Mutating a nanobody against a bacterial DUF4258 domain-containing protein

The target, a bacterial DUF4258 domain-containing protein, has this sequence: MKTALDLRSIDWERHVLERLLQRSIPREAVIEVLKIGECIEDYPDDRPFPSGLFLGWHGGKPLHVVVALNELAPRLFIITAYEPDLKHFEPDFRTRRGQ

The binder, a 123-residue nanobody (VHH), starts from this sequence: DVQLVESGGGLVQPGGSLRLSCVASGFTFSSPLMGWVRQAPGKGLEWVSYITSSGRTDYADSVEGRFAISRDNAKNTLYLQMNRLKPEDTAVYYCAKEYVDDNMDKPGHSFIAGQGTQVTVSS

Modelled complex:
Amino acid sequence: MKTALDLRSIDWERHVLERLLQRSIPREAVIEVLKIGECIEDYPDDRPFPSGLFLGWHGGKPLHVVVALNELAPRLFIITAYEPDLKHFEPDFRTRRGQ
Amino acid sequence: DVQLVESGGGLVQPGGSLRLSCVASGFTFSSPLMGWVRQAPGKGLEWVSYITSSGRTDYADSVEGRFAISRDNAKNTLYLQMNRLKPEDTAVYYCAKEYVDDNMDKPGHSFIAGQGTQVTVSS
């Protein structure tokens, strides 16, 4: 996902907002990851829209954000966000364990 | 368990109209992105339209101005009004619900679809 992101055109579905609240992840942290974070995985075949996994940091902790892009609209859809753990990732939080 | 049941397809002449319905169960209907996908004979899946949880709608270029997506949250029902139908609109139409497997091993964006309803546009 190399296209410059238009962060003013984000769709926040209700289930995503509920999940972020449950995880104590502020929307501002998600936006910061999309603004200055790194796309570490690309899912060009995802439907309805291609998506990507972004790594960033908030409050000294790693944050993963999955976002989908409808390039034609354009619109960004926040799919999920979570703090990655060392069960699933190496300490750089970009390299998957056992893959 | 998520169920999506499409209806309203059929045989129609070019220029005609159809209204598709999708009755949903097993999830909070107003919460996810919902939409319609179609598969023409021998082709892959094509997104037709979606509606967000906030009610914003978008359409594929091929149907914009002819199709209208809507939903009735009180009835857990998604609709697609299809006007000025063309032979190239012939396809199986599937109701689709955004699916997020909140799993660090397999993040991404995908959907769950029903069994579909056939739309045939022919003289």

The site combines charged target residues, including Asp11, Glu13, Arg14, Arg19, Arg23 and Asp46, with nonpolar and aromatic ones such as Tyr43, Pro48, Phe49, Val66, Phe77, Ile79 and Tyr82. Numbering is sequential along each chain and follows no antibody scheme. Every structure and effect described here is predicted, with no input from binding measurements. Each mutant is compared with the parent sequence, meaning the best design so far.

The first mutant combines D105A and F111V. Binder Asp105 only grazes target His88 and Arg96, while binder Phe111 rests against target Arg47. The pair is predicted to be deleterious and is dropped. No reliable bound structure emerges, so the cause is uncertain, though valine may be too short to cover the arginine as a ring does.

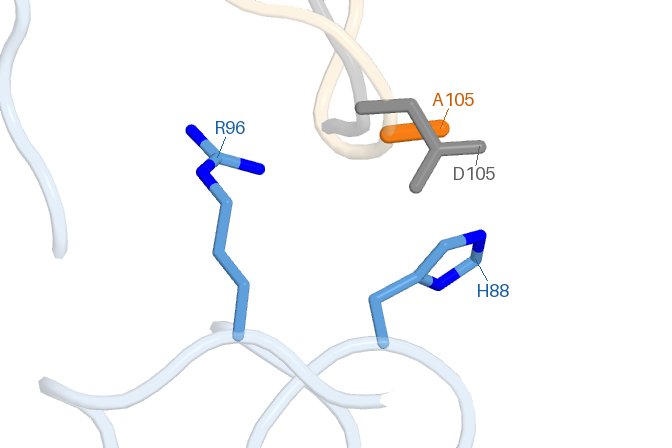
D105A is shown near target His88 and Arg96, with the old side chain gray, the new one orange and target residues blue. Here and below, any dashes link polar atoms that lie close in one sampled model; the text counts only contacts that most of the models share.

Next come Y50W and H109P. Binder Tyr50 lies against target Phe49 and Phe77 and hydrogen-bonds to Asn70. Binder His109 contacts target Pro48 and Ile79, and its backbone hydrogen-bonds to Asp46 and Arg47. This mutant is inferior by the score and cannot be placed with confidence. Proline lacks a backbone amide hydrogen and tryptophan needs extra room, so either could be responsible.

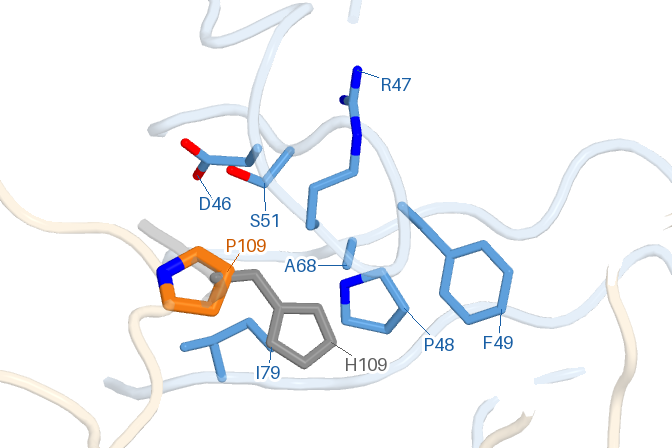
H109P is shown with the target loop from Asp46 to Phe49.

T52R, S53L and M104E are tested together. Binder Thr52 brushes target Asp11, Glu13 and Phe77, and binder Ser53 hydrogen-bonds to target Glu13 and Arg14. Binder Met104 nestles among target Tyr82, Pro84, Asp85 and His88. The combination is predicted to destabilize the complex. Its contacts are uncertain, but losing the serine hydroxyl or adding charge at either of the other positions could be costly.

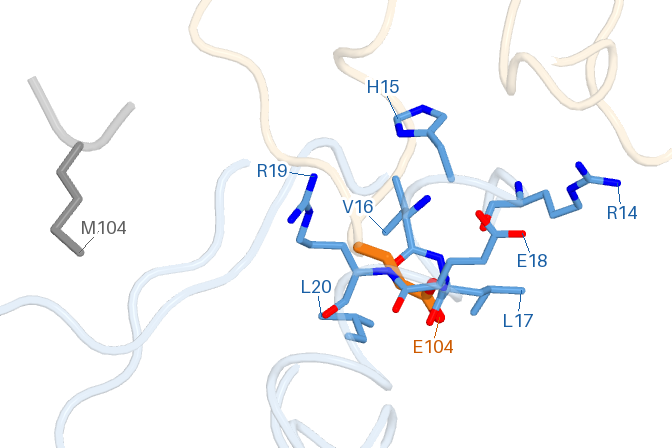
M104E, laid onto the parent's pose, is shown with target residues Arg14 to Leu20.

Another mutant carries L33R and E98N. Binder Leu33 lightly touches target Glu13, Pro48 and Phe77, and binder Glu98 hydrogen-bonds to target His15. The result is inferior by the score, so the starting design remains the parent sequence. There is no dependable model of the complex, although arginine may be a poor match for this partly nonpolar patch.

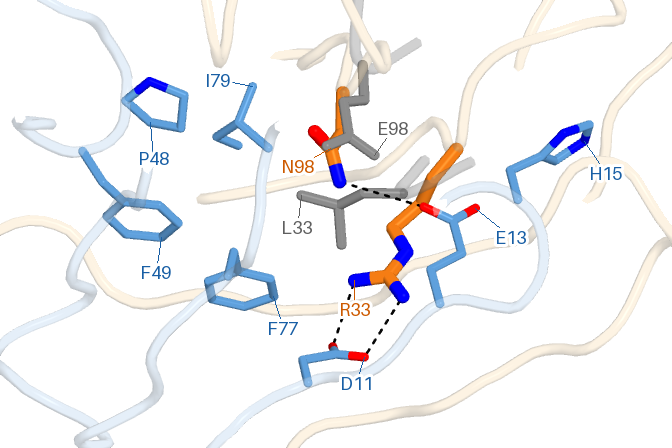
L33R and E98N appear with target Glu13, His15, Pro48 and Phe77.

D101S, K106R and F111Y follow. In the binder, Asp101 and Lys106 make no consistent contact with the target, and Phe111 leans on target Arg47. This set is predicted to be strongly beneficial and becomes the parent sequence. Binder Arg106 now lies against target Tyr43 and forms a salt bridge with Asp46. Binder Ser101 grazes target Thr80, and the new Tyr111 keeps the old ring's contact.

Elsewhere, binder Asp58, Asp105 and Pro107 gain contacts with target Asn70, Arg96 and Tyr82, respectively, while binder Ser31 loses a backbone hydrogen bond to target Arg14. Arginine's flat, charged end suits a ring and a carboxylate at once, which offers a plausible explanation, but the three mutations are never tested separately.

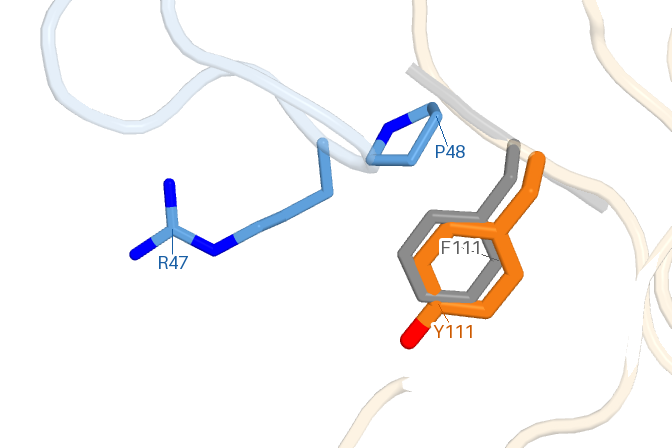
F111Y is shown beside target Arg47 and Pro48.

P107T changes a binder proline that sits against target Tyr43, Val66 and Tyr82. It is predicted to destabilize the complex greatly, and no trustworthy binding geometry is found. Proline probably both fits this nonpolar surface and restrains the binder's loop, two jobs that the more polar, flexible threonine would do less well.

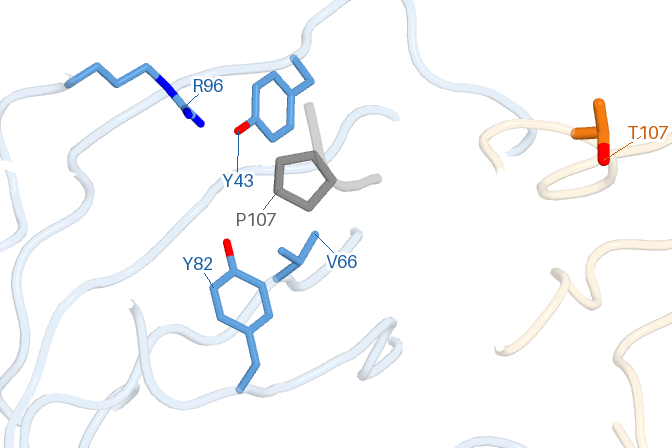
P107T, laid onto the parent's pose, appears with target Tyr43, Val66 and Tyr82.

D102L replaces binder Asp102, which forms salt bridges with target Arg19 and Arg23 and a hydrogen bond with Thr80. By the score, the mutant is far inferior. Its placement is unresolved, but leucine can make none of these polar interactions, so the loss of the carboxylate is the likely cause.

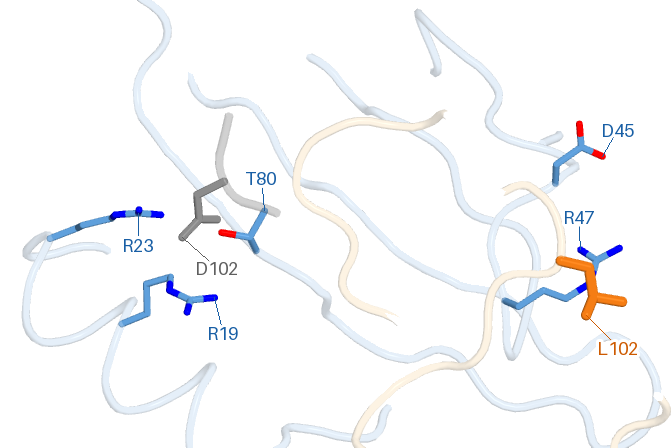
D102L, laid onto the parent's pose, appears with target Arg19, Arg23 and Thr80.

The next mutant joins R56H, P107Q and G108V. Binder Arg56 pairs with target Asp11 and lies against Arg75, despite their like charges. Binder Pro107 meets target Tyr43, Val66 and Tyr82, and binder Gly108 skims target Asp46, Ser51, Val66 and Ile79. Together the mutations are predicted to be highly deleterious, leaving no reliable structure. Losing the proline may be enough, as P107T suggests, though the other changes could contribute.

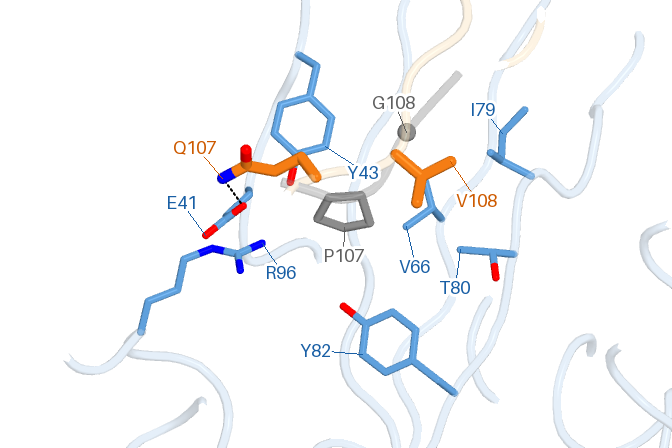
P107Q and G108V are shown with target Tyr43, Val66, Ile79 and Tyr82.

S31D alters binder Ser31, which at this stage makes only glancing contact with target Glu13, Arg14 and His15. The mutation is predicted to stabilize the complex and is carried forward. Binder Asp31 settles against target Arg14 and forms a salt bridge with it. Since nothing else is mutated, the gain belongs to this substitution and probably comes from the new charge pair.

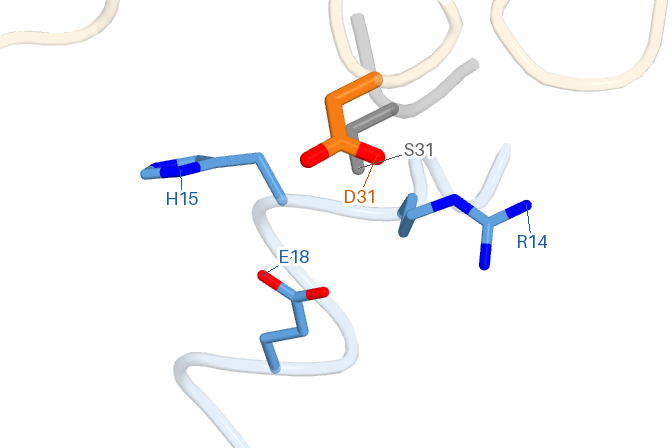
S31D is shown with target Arg14, His15 and Glu18.

In E98Y, the residue replaced is binder Glu98, which now just brushes target Ile79. This mutant proves far inferior by the score and has no well-defined bound position. So faint a contact does not explain the loss; perhaps the larger ring crowds the interface or reshapes the binder's loop.

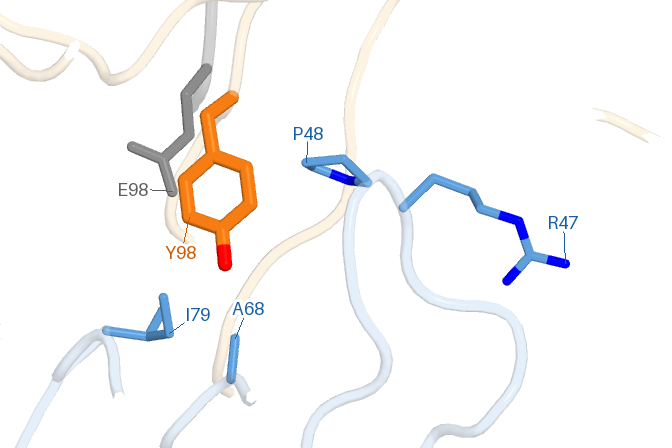
E98Y appears with target Arg47, Pro48, Ala68 and Ile79.

M104P acts on binder Met104, which contacts target Tyr82, Pro84, Asp85 and His88 and hydrogen-bonds through its backbone to Arg96. The change is predicted to destabilize the complex severely. Proline keeps the hydrogen bond and the contact with target His88 but loses the rest, suggesting that methionine's length and flexibility are needed to span this patch.

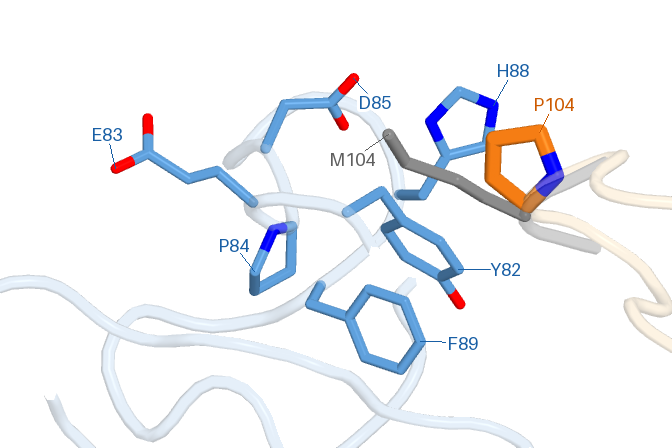
M104P is shown with target Tyr82, Pro84, Asp85 and His88.

P32S and T52H are introduced together. Binder Pro32 has no lasting contact with the target, and binder Thr52 only just reaches target Asp11, Glu13 and Phe77. The mutant is superior by the score, and both mutations join the parent sequence. Binder His52 presses against those same target residues and hydrogen-bonds to Glu13, while binder Ser32 grazes target Glu13 and His15.

Nearby, binder Asp31, Leu33 and Tyr50 gain packing with target His15, Glu13 and Pro48, respectively. In exchange, Tyr50 gives up its hydrogen bond to target Asn70 and its packing with Phe77, and binder His109 eases off target Arg47. Histidine may fill space that threonine leaves empty, although P32S could share the credit.

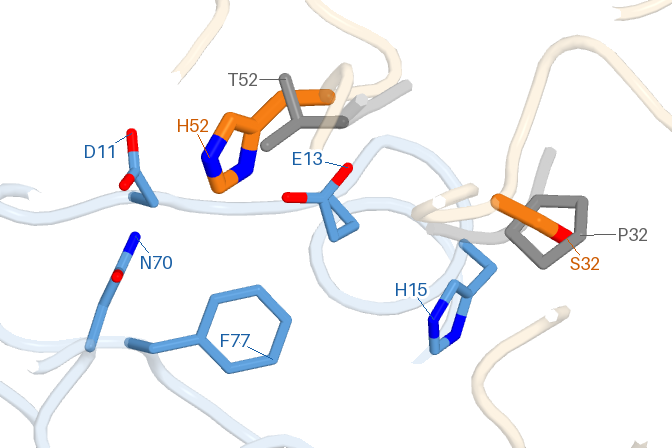
T52H and P32S appear with target Asp11, Glu13, His15 and Phe77.

L33Y is then paired with R56H. Binder Leu33 now fits against target Glu13, Phe49 and Phe77, and binder Arg56 retains its salt bridge to target Asp11. The pair is predicted to be strongly deleterious. With no dependable structure, crowding by tyrosine and loss of the positive charge both remain possible reasons.

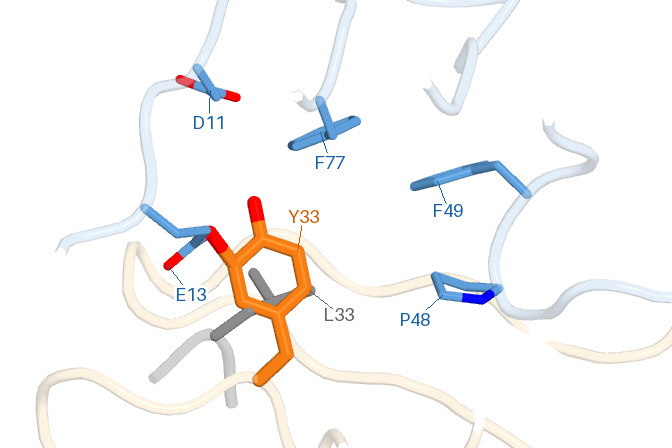
L33Y is shown with target Glu13, Phe49 and Phe77.

Y59A trims binder Tyr59, which makes only marginal contact with target Leu72. The mutant is far inferior by the score. Alanine has no steady partner on the target. Binder Glu98 loses its packing with target Pro48 and Phe77, as does binder Val100 with target Thr80, although binder Asp102 and His109 gain packing with target Arg19 and Arg47, respectively. These scattered shifts hint that the tyrosine supports the shape of the binding surface.

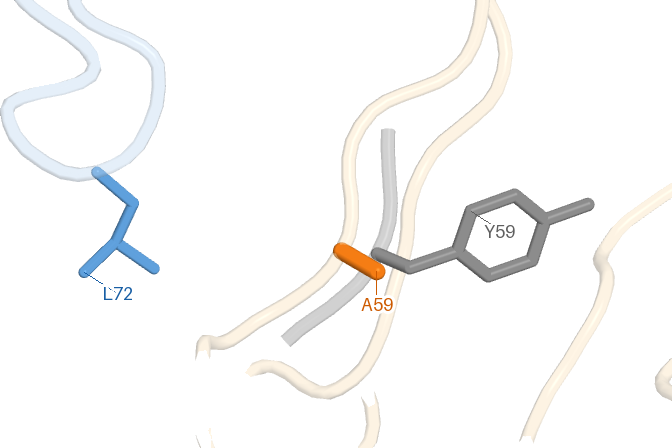
Y59A is shown beside target Leu72.

R56D reverses the charge of binder Arg56, which pairs with target Asp11 while resting against target Arg75. The reversal is predicted to be highly deleterious. Binder Asp56 now faces a like charge in target Asp11. Binder Asp58 gains a salt bridge to target Arg75, but binder Glu98 and Val100 lose packing with target Phe77 and Thr80, respectively. Pairing with Asp11 seems to matter more than avoiding Arg75, a reading consistent with both mutants containing R56H.

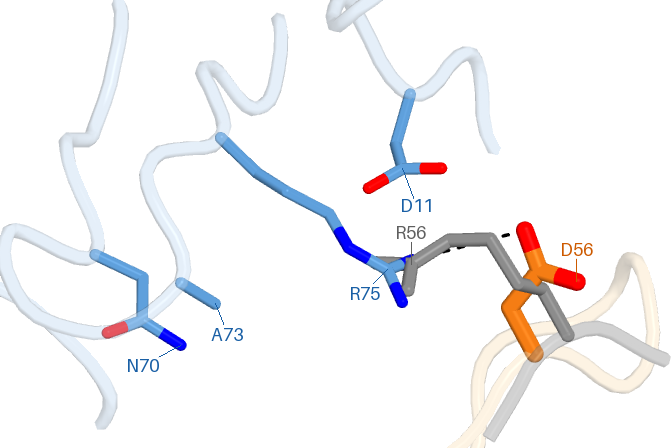
R56D appears with target Asp11, Asn70 and Arg75.

D31S, L33F and S110G make up another mutant. Binder Asp31 contacts target His15 and bridges to Arg14, though it lies near the like-charged Glu18. Binder Leu33 meets target Glu13, Phe49 and Phe77, and binder Ser110 skims target Arg47 and Pro48. The set is predicted to destabilize the complex greatly and is discarded.

Binder Ser31 still touches target Arg14 but has no salt bridge, binder Phe33 keeps only target Phe49, and binder Gly110 makes the same light contacts as before. Binder Tyr50, Glu98 and Val100 also lose some packing. The missing charge pair and a poorly fitting ring may both contribute.

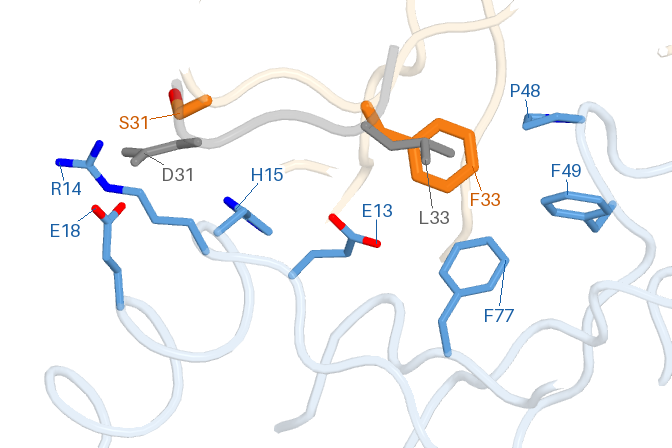
L33F and D31S are shown with target Glu13, Arg14, Phe49 and Phe77.

The best design overall carries S31D, P32S, T52H, D101S, K106R and F111Y. It is far superior to the start by the score, and its interface is predicted with confidence.

Its sequence is: DVQLVESGGGLVQPGGSLRLSCVASGFTFSDSLMGWVRQAPGKGLEWVSYIHSSGRTDYADSVEGRFAISRDNAKNTLYLQMNRLKPEDTAVYYCAKEYVSDNMDRPGHSYIAGQGTQVTVSS

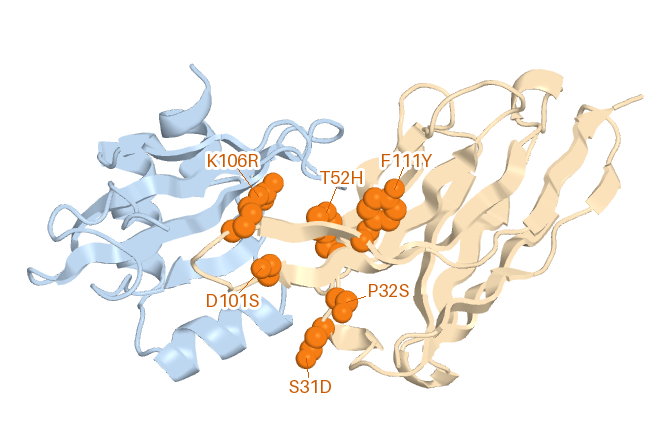
The whole final complex is shown with the target pale blue, the binder pale orange and the side chains that differ from the start as orange spheres.

Against this target, the predictions favor a binder that matches charges locally. They prefer aspartate at binder position 31 for target Arg14, aspartate at 102 for target Arg19 and Arg23, and arginine at 56 for target Asp11. Between and beside these pairs they favor close packing, with binder Pro107 against target Tyr43, Leu53, Val66 and Tyr82, and the long binder Met104 reaching from target Tyr82 to His88. Binder Arg106 facing target Asp46, His52 facing target Glu13 and Leu33 facing target Phe49 and Phe77 also belong to the favored design, though their support comes from combined mutations.

The predictions argue against removing or reversing the paired charges, replacing binder Pro107, putting proline at 104 or introducing a bulky ring at 98, and possibly at 33. They also favor keeping binder Tyr59, a reminder that a residue with little direct contact is not necessarily free to change.